# Mutating a nanobody against a Streptobacillus PRD domain-containing protein

The target is a PRD domain-containing protein from Streptobacillus, possibly a single domain of it.

Target sequence: MENLKMRVDILKQAGVIDENISSNVLKVIDMFKDKYNISLNEENGSMLVTHLTMMLKRMRDGESINPLESEELEELKTFTVYENAKDIYSKIEESINQKIDENEHGFMMTHLVTLLGGN

Starting nanobody, numbered sequentially: QVQLQESGGGSVQPGGSLTLSCAASGYTDDIFLMGWFRQAPGKENEGVAAIVFAKDTPTYADSVKGRFTISRDNAKDTVYLRMNSLKPEDTAIYYCASVLRDKETGDLDLYWGQGTQVTVSS

Backbone model:
């Protein structure tokens, strides 16, 4: 059972997200495998995939969030994997063919650092 | 943490009816929506029906519109899928799913059950 795909599909079935968002999330999942040899699954990827999905919904709807506090962002930069997370962040933007809003940056980086710290 | 328990599956002849139920238990206060998926042998998962709790408005896949009805018991975190006019193409394992909104992050978290078999054959 492809649990991550089912997460995206139920949100689409319920009308929470559209096909464009659904397709872009799946492209990012594929990118992790294709470019980083990281197979996302329910254990390592559920929070990242869900956050990515809701982030794209917020950006589509023009919703703004308060950015991660600067102290927390500086703390993220102390992680050894931070530079790898930055590279993945850029590849996510390429995969979805759009820039991630500046207010979303810190939260997305938090999820990426978390993913890489467990790998 | 939410646990989902599906019931009501079984075997029926074409044109028959079944009602599936899905009861959510555990930490259910933040459930945002519940719905049903199905997976037929050799096919990808297909969304069937869903209901967003705040709107109490159901959505359906085109393949089941007019035949299936999703409903919710407001006093319990339980949803039902009434399936009428069943066809052999409806044969599948039916999974209940729930989506919770995390109060701290606003992110959504998904849970689903073990599935219940529905078989439609003559």
């Amino acid at each position: 059972m492809e649990n991550l795909k089912m997460r995206v599909d139920i949100l689409k079935q319920a009308g929470v997200i559209d096909e464009n968002i659904s397709s872009n999330v799946l492209k990012v999942i594929d990118m992790f495998k294709d470019k980083y040899n990281i197979s996302l699954n329910e254990e390592n990827g559920s929070m990242l995939v869900t956050h990515l999905t809701m982030m794209l919904k917020r950006m589509r709807d023009g919703e703004s969030i308060n950015p991660l506090e600067s102290e927390e962002l500086e703390e993220l930069k102390t992680f050894t994997v931070y530079e790898n997370a930055k590279d993945i962040y850029s590849k996510i933007e390429e995969s979805i063919n759009q820039k991630i809003d500046e207010n979303e940056h810190g939260f997305m980086m938090t999820h990426l650092v978390t993913l890489l710290g467990g790998n | 943490q939410v646990q989902l328990q599906e019931s009501g599956g079984g075997s029926v002849q074409p044109g028959g009816s079944l009602t599936l139920s899905c009861a959510a238990s555990g930490y259910t206060d933040d459930i945002f929506l519940m719905g049903w998926f199905r997976q037929a042998p050799g096919k990808e998962n297909e969304g069937v029906a869903a209901i967003v709790f705040a709107k109490d408005t159901p959505t359906y896949a085109d393949s089941v519109k007019g035949r299936f009805t999703i409903s919710r018991d407001n006093a319990k975190d339980t949803v039902y899928l009434r399936m009428n006019s069943l066809k052999p193409e409806d044969t599948a394992i039916y999974y209940c799913a729930s989506v919770l909104r995390d109060k701290e992050t606003g992110d959504l978290d998904l849970y689903w059950g073990q599935g219940t078999q529905v078989t439609v054959s003559s």

All structures and binding effects described here are computed predictions, not measurements.

## Step 1: L33R

With L33R in CDR1, predicted affinity falls below that of the starting design. The leucine rests against target I10, while the arginine variant cannot be placed reliably. A charge probably suits this nonpolar patch poorly.

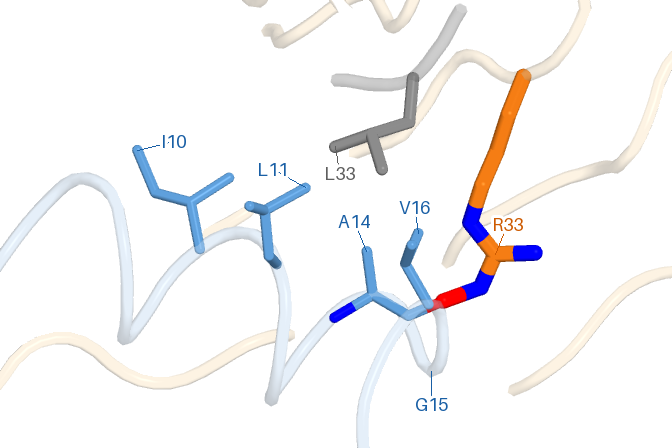
L33R near target I10, L11, A14 and V16, with the old side chain gray, the new one orange and target residues blue. Dashes in these pictures mark polar contacts in a single prediction; only those that persist from model to model count as bonds in the text.

## Step 2: G35W

G35W, also in CDR1, is computed to be unfavorable. The glycine just grazes target I10, and tryptophan leaves the binding mode uncertain, perhaps because its rings have no room.

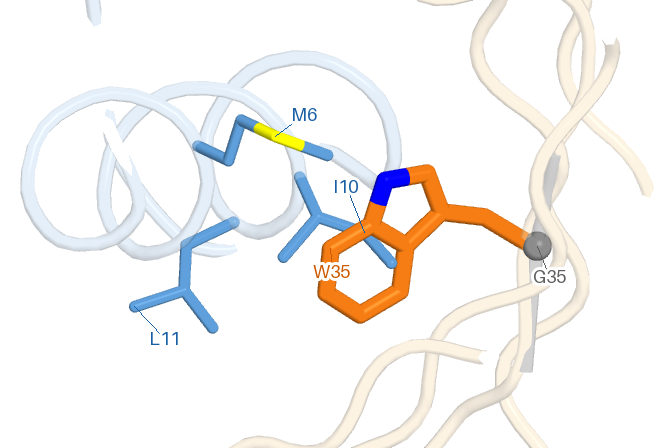
G35W laid onto the earlier design's pose, with target M6, I10 and L11.

## Step 3: L33W

L33W comes out behind in the prediction. Leucine's contact with target I10 gives way to an unsettled complex. Tryptophan is largely nonpolar, so size or shape may be the obstacle.

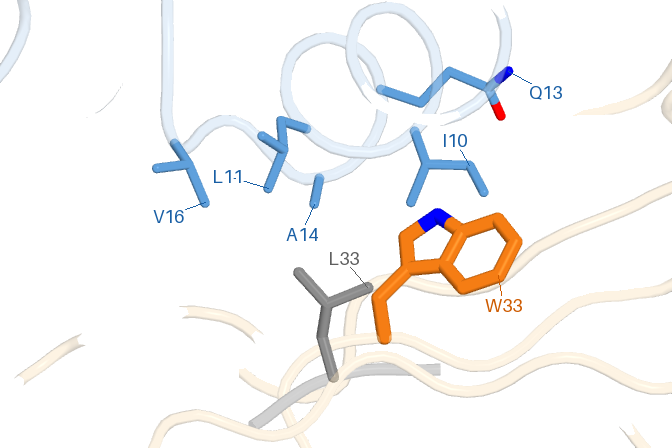
L33W beside target I10, L11, Q13, A14 and V16.

## Step 4: V52I

V52I in CDR2 leaves predicted affinity about level and is not kept. Valine brushes target A14; isoleucine also reaches target V16, but both contacts remain marginal.

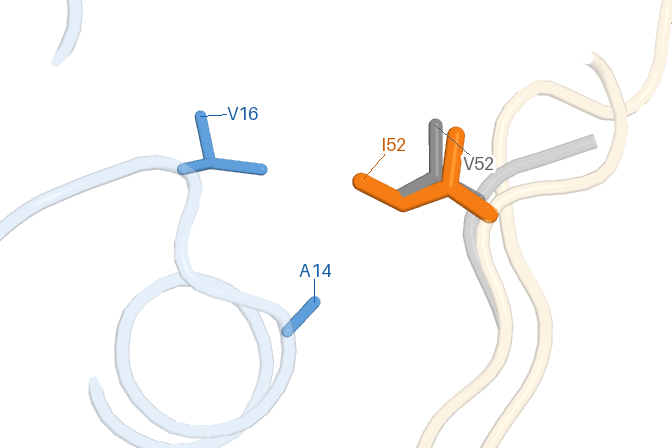
V52I with target A14 and V16.

## Step 5: D107L

The CDR3 mutation D107L is inferior by the score. Aspartate lightly touches target M47, T50 and H51, and no dependable complex emerges with leucine. The threonine and histidine may favor a polar neighbor.

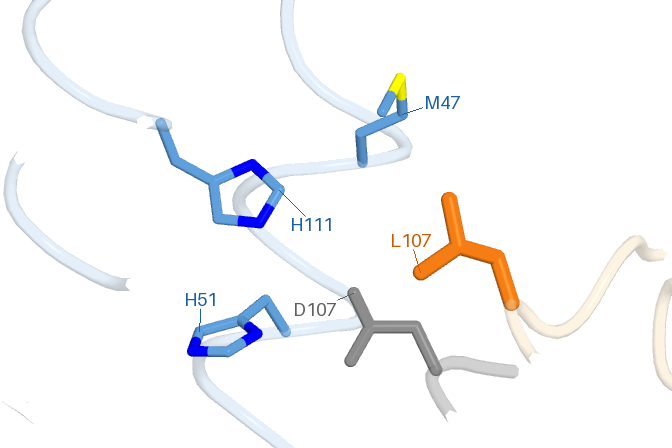
D107L with target M47, H51 and H111.

## Step 6: K55L

Predicted affinity falls with K55L in CDR2. The lysine has no persistent contact with the target, yet the leucine variant's placement is uncertain. The contacts do not explain this loss.

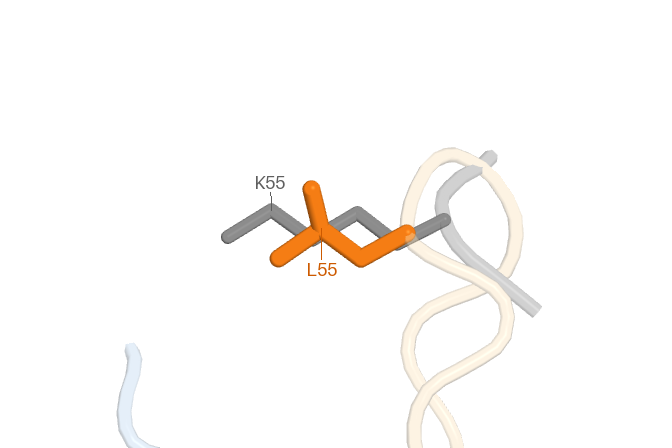
K55L, with no target residue near enough to draw.

## Step 7: V99I

V99I in CDR3 comes out about even in the prediction, so the starting design remains the current lead. Isoleucine turns valine's glancing contacts with target I10 and L11 into firmer packing. Meanwhile, binder A50 loses its contact with target Q13, which may cancel any benefit.

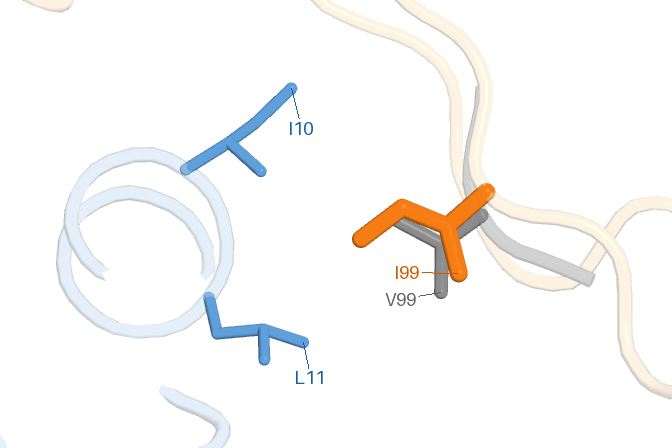
V99I with target I10 and L11.

## Step 8: V99G

V99G is computed to be favorable and becomes the current lead. Removing the side chain gives up the light touch on target I10 and L11, so direct contacts cannot account for the gain. Glycine may let CDR3 adopt a backbone shape less accessible to valine and isoleucine, which both branch close to the main chain.

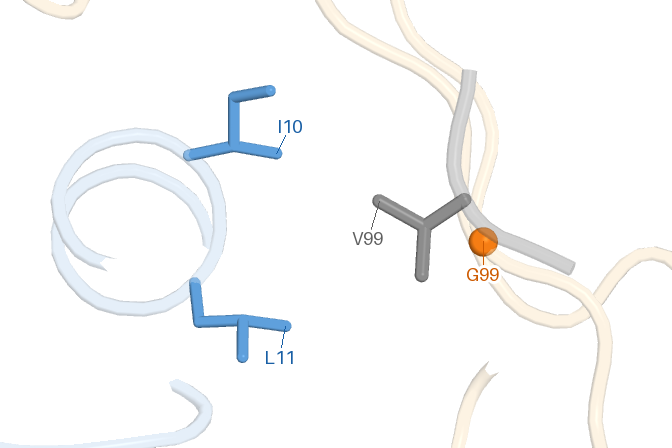
V99G with target I10 and L11.

## Step 9: L108M

Predicted affinity rises sharply with L108M in CDR3, making V99G+L108M the current lead. Like leucine, methionine lies against target M54, but its backbone now hydrogen-bonds to target T50. The flexible, unbranched side chain may let the loop settle better while keeping its nonpolar contact.

Elsewhere, binder T59 gains a hydrogen bond to target Q13, and binder T105 meets target F107. The gain comes despite binder D107 losing its packing against target H51 and binder R101 approaching the similarly charged target K57.

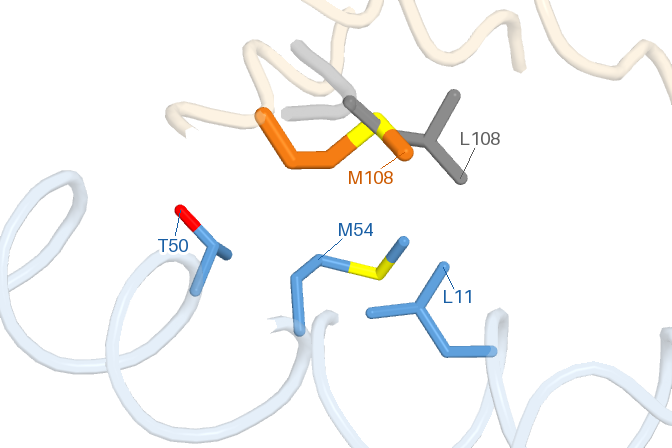
L108M with target L11, T50 and M54.

## Step 10: D109Y

D109Y in CDR3 comes out far behind the current lead in the prediction. Tyrosine keeps aspartate's contact with target M47 and adds target T50. Binder E44 gains a salt bridge to target K5, and the backbones of binder Y60 and A61 hydrogen-bond to target Q13.

However, binder F32 and T59 lose their packing against target V16 and A14, respectively, and binder R101 moves away from target K57. Such scattered changes suggest that the ring shifts the whole nanobody into a poorer fit.

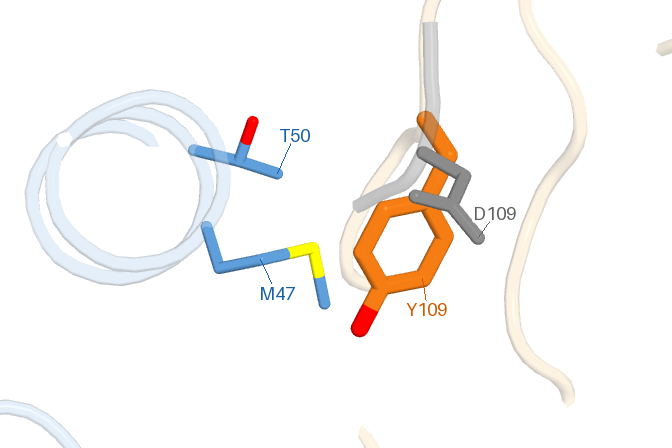
D109Y with target M47 and T50.

## Step 11: L33Y

L33Y is roughly neutral by the score and is not carried forward. In the current lead, leucine only skims target I10, L11, A14 and V16. Tyrosine sits more firmly against I10 and A14, and binder M108 gains contact with target L11. An aromatic ring can therefore fit in this background, though the added packing brings no predicted advantage.

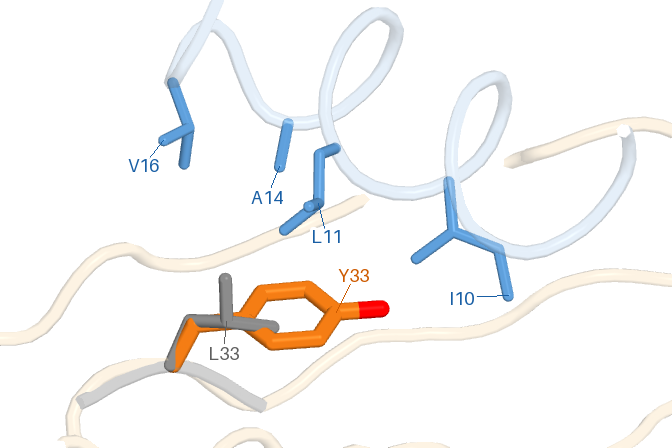
L33Y with target I10, L11, A14 and V16.

## Step 12: R101E

R101E in CDR3 is superior by the score, and the current lead becomes V99G+L108M+R101E. Arginine holds a positive charge near target K57, whereas glutamate lightly contacts target M54 and R58. No salt bridge appears, so the likely benefit is relief of repulsion, perhaps with loose attraction to this basic patch.

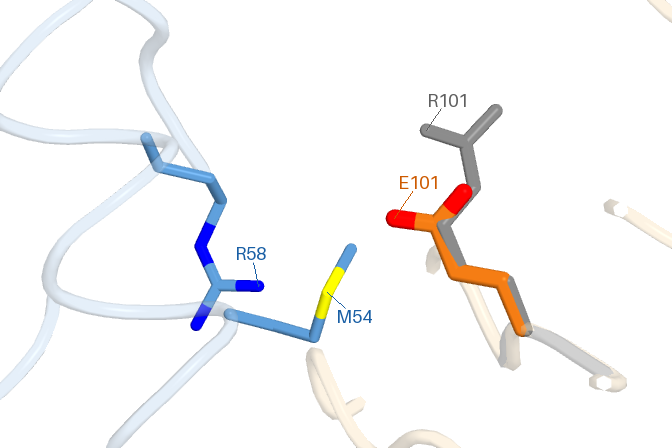
R101E with target M54 and R58.

## Step 13: G106L

G106L in CDR3 is computed to be strongly unfavorable. The glycine backbone hydrogen-bonds to target H51 and R58, and leucine trades those bonds for packing against target R58, I65 and F107. Binder T59 also loses a hydrogen bond to target Q13, and binder T105 leaves F107. A bulky side chain here probably keeps the backbone from reaching its polar partners.

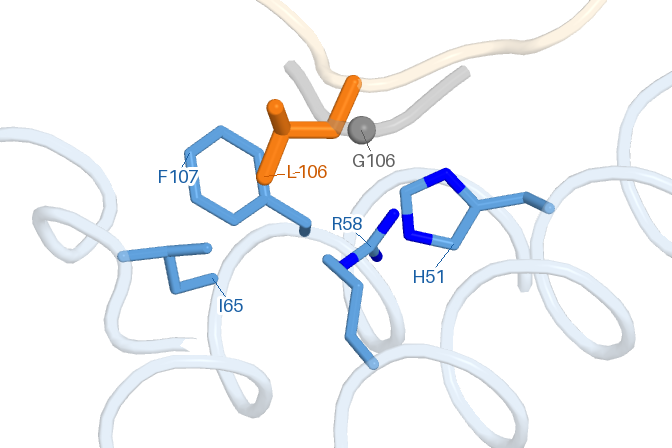
G106L with target H51, R58, I65 and F107.

## Step 14: A50D

With A50D in CDR2, predicted affinity falls steeply. Both residues sit against target A14, whose methyl group cannot compensate a carboxylate for the water it sheds, a plausible source of the penalty. Binder T59 loses a hydrogen bond to target Q13, and binder M108 loses its packing against target T50.

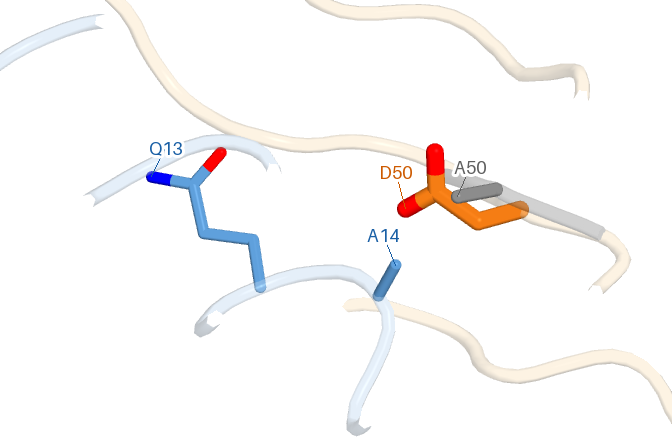
A50D with target Q13 and A14.

## Step 15: D107V

D107V is far inferior by the score. In the current lead, aspartate lies against target M47 and hydrogen-bonds to target H51 and H111. Valine's side chain cannot form those bonds and only grazes M47. The disruption seems to spread, as binder F32, T59 and T105 lose contacts with target M54, Q13 and F107, respectively.

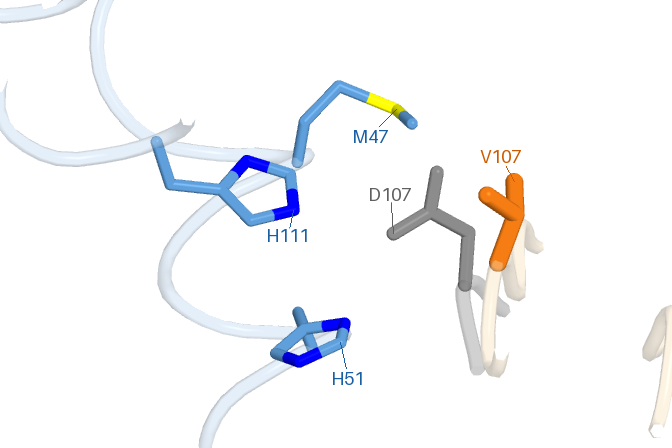
D107V with target M47, H51 and H111.

## Step 16: D107S

The prediction puts D107S far behind the current lead. Serine keeps neither histidine bond and makes only faint contact with target M47 and H51. Polarity alone appears insufficient without aspartate's reach or charge.

Binder A50 and A97 gain packing against target Q13 and I10. Against that, binder F32 and T59 lose theirs against target M54 and A14, and binder M108 loses its backbone bond to target T50.

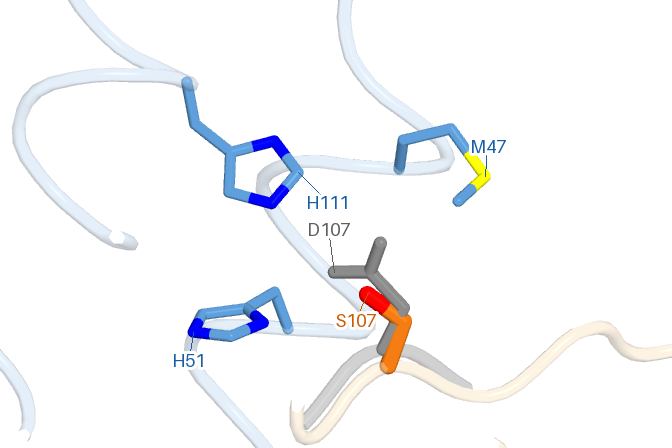
D107S with target M47, H51 and H111.

## Step 17: D107L

D107L, now made on the current lead, is computed to be highly unfavorable. Leucine merely brushes target H51 and H111, where aspartate forms hydrogen bonds. Binder L33 and M108 pick up target A14 and L11, but binder F32 leaves target M54 and the M108 bond to target T50 disappears. With valine and serine, this points to a specific preference for the carboxylate.

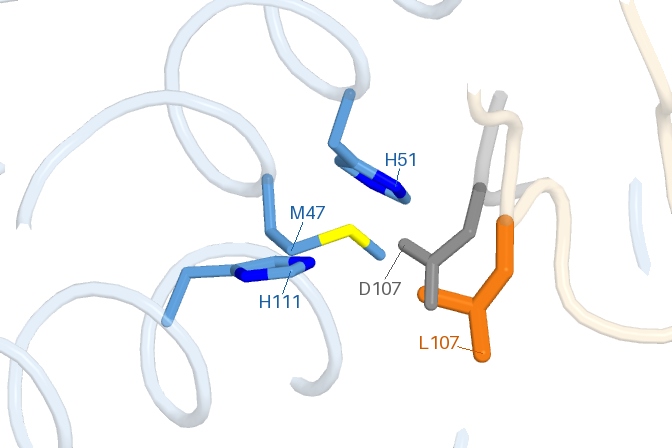
D107L with target M47, H51 and H111.

## The final design

The best design overall is V99G+L108M+R101E. It comes out far ahead of the start in the prediction, and its interface is modelled with confidence.

Final sequence: QVQLQESGGGSVQPGGSLTLSCAASGYTDDIFLMGWFRQAPGKENEGVAAIVFAKDTPTYADSVKGRFTISRDNAKDTVYLRMNSLKPEDTAIYYCASGLEDKETGDMDLYWGQGTQVTVSS

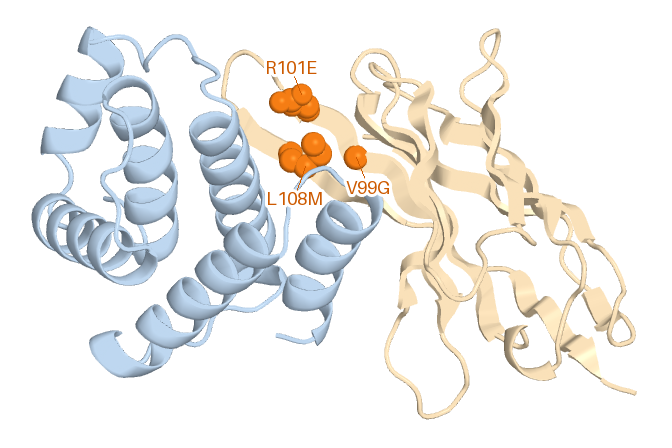
The whole final complex, with the target pale blue, the binder pale orange and side chains that differ from the start as orange spheres.

## What this target wants from a binder

The predictions favor a CDR3 that combines hydrogen bonds with close packing. Binder G106 offers its backbone to target H51 and R58, and binder D107 bonds to target H51 and H111. A flexible methionine at binder position 108 fits against target T50 and M54, while binder D109 and L110 engage target M47 and R7, respectively. The models also prefer glycine at binder position 99 and glutamate over arginine at 101, near the target's basic patch.

Outside CDR3, the modelled interface relies on aromatic and small residues. Binder F37 and W112 cover target M6 and I10, and binder F32 meets target V16 and M54. Binder A50 and T59 rest against target A14, with T59 also bonding to target Q13. Of these, only A50 is tested by mutation.

The predictions disfavor replacing D107 with leucine, valine or serine, adding large side chains at binder positions 35, 106 or 109, and placing charges at 33 or 50. L33W and K55L also fare poorly. Extra nonpolar contact alone brings no computed gain here, and trading CDR3 hydrogen bonds for it is predicted to be costly.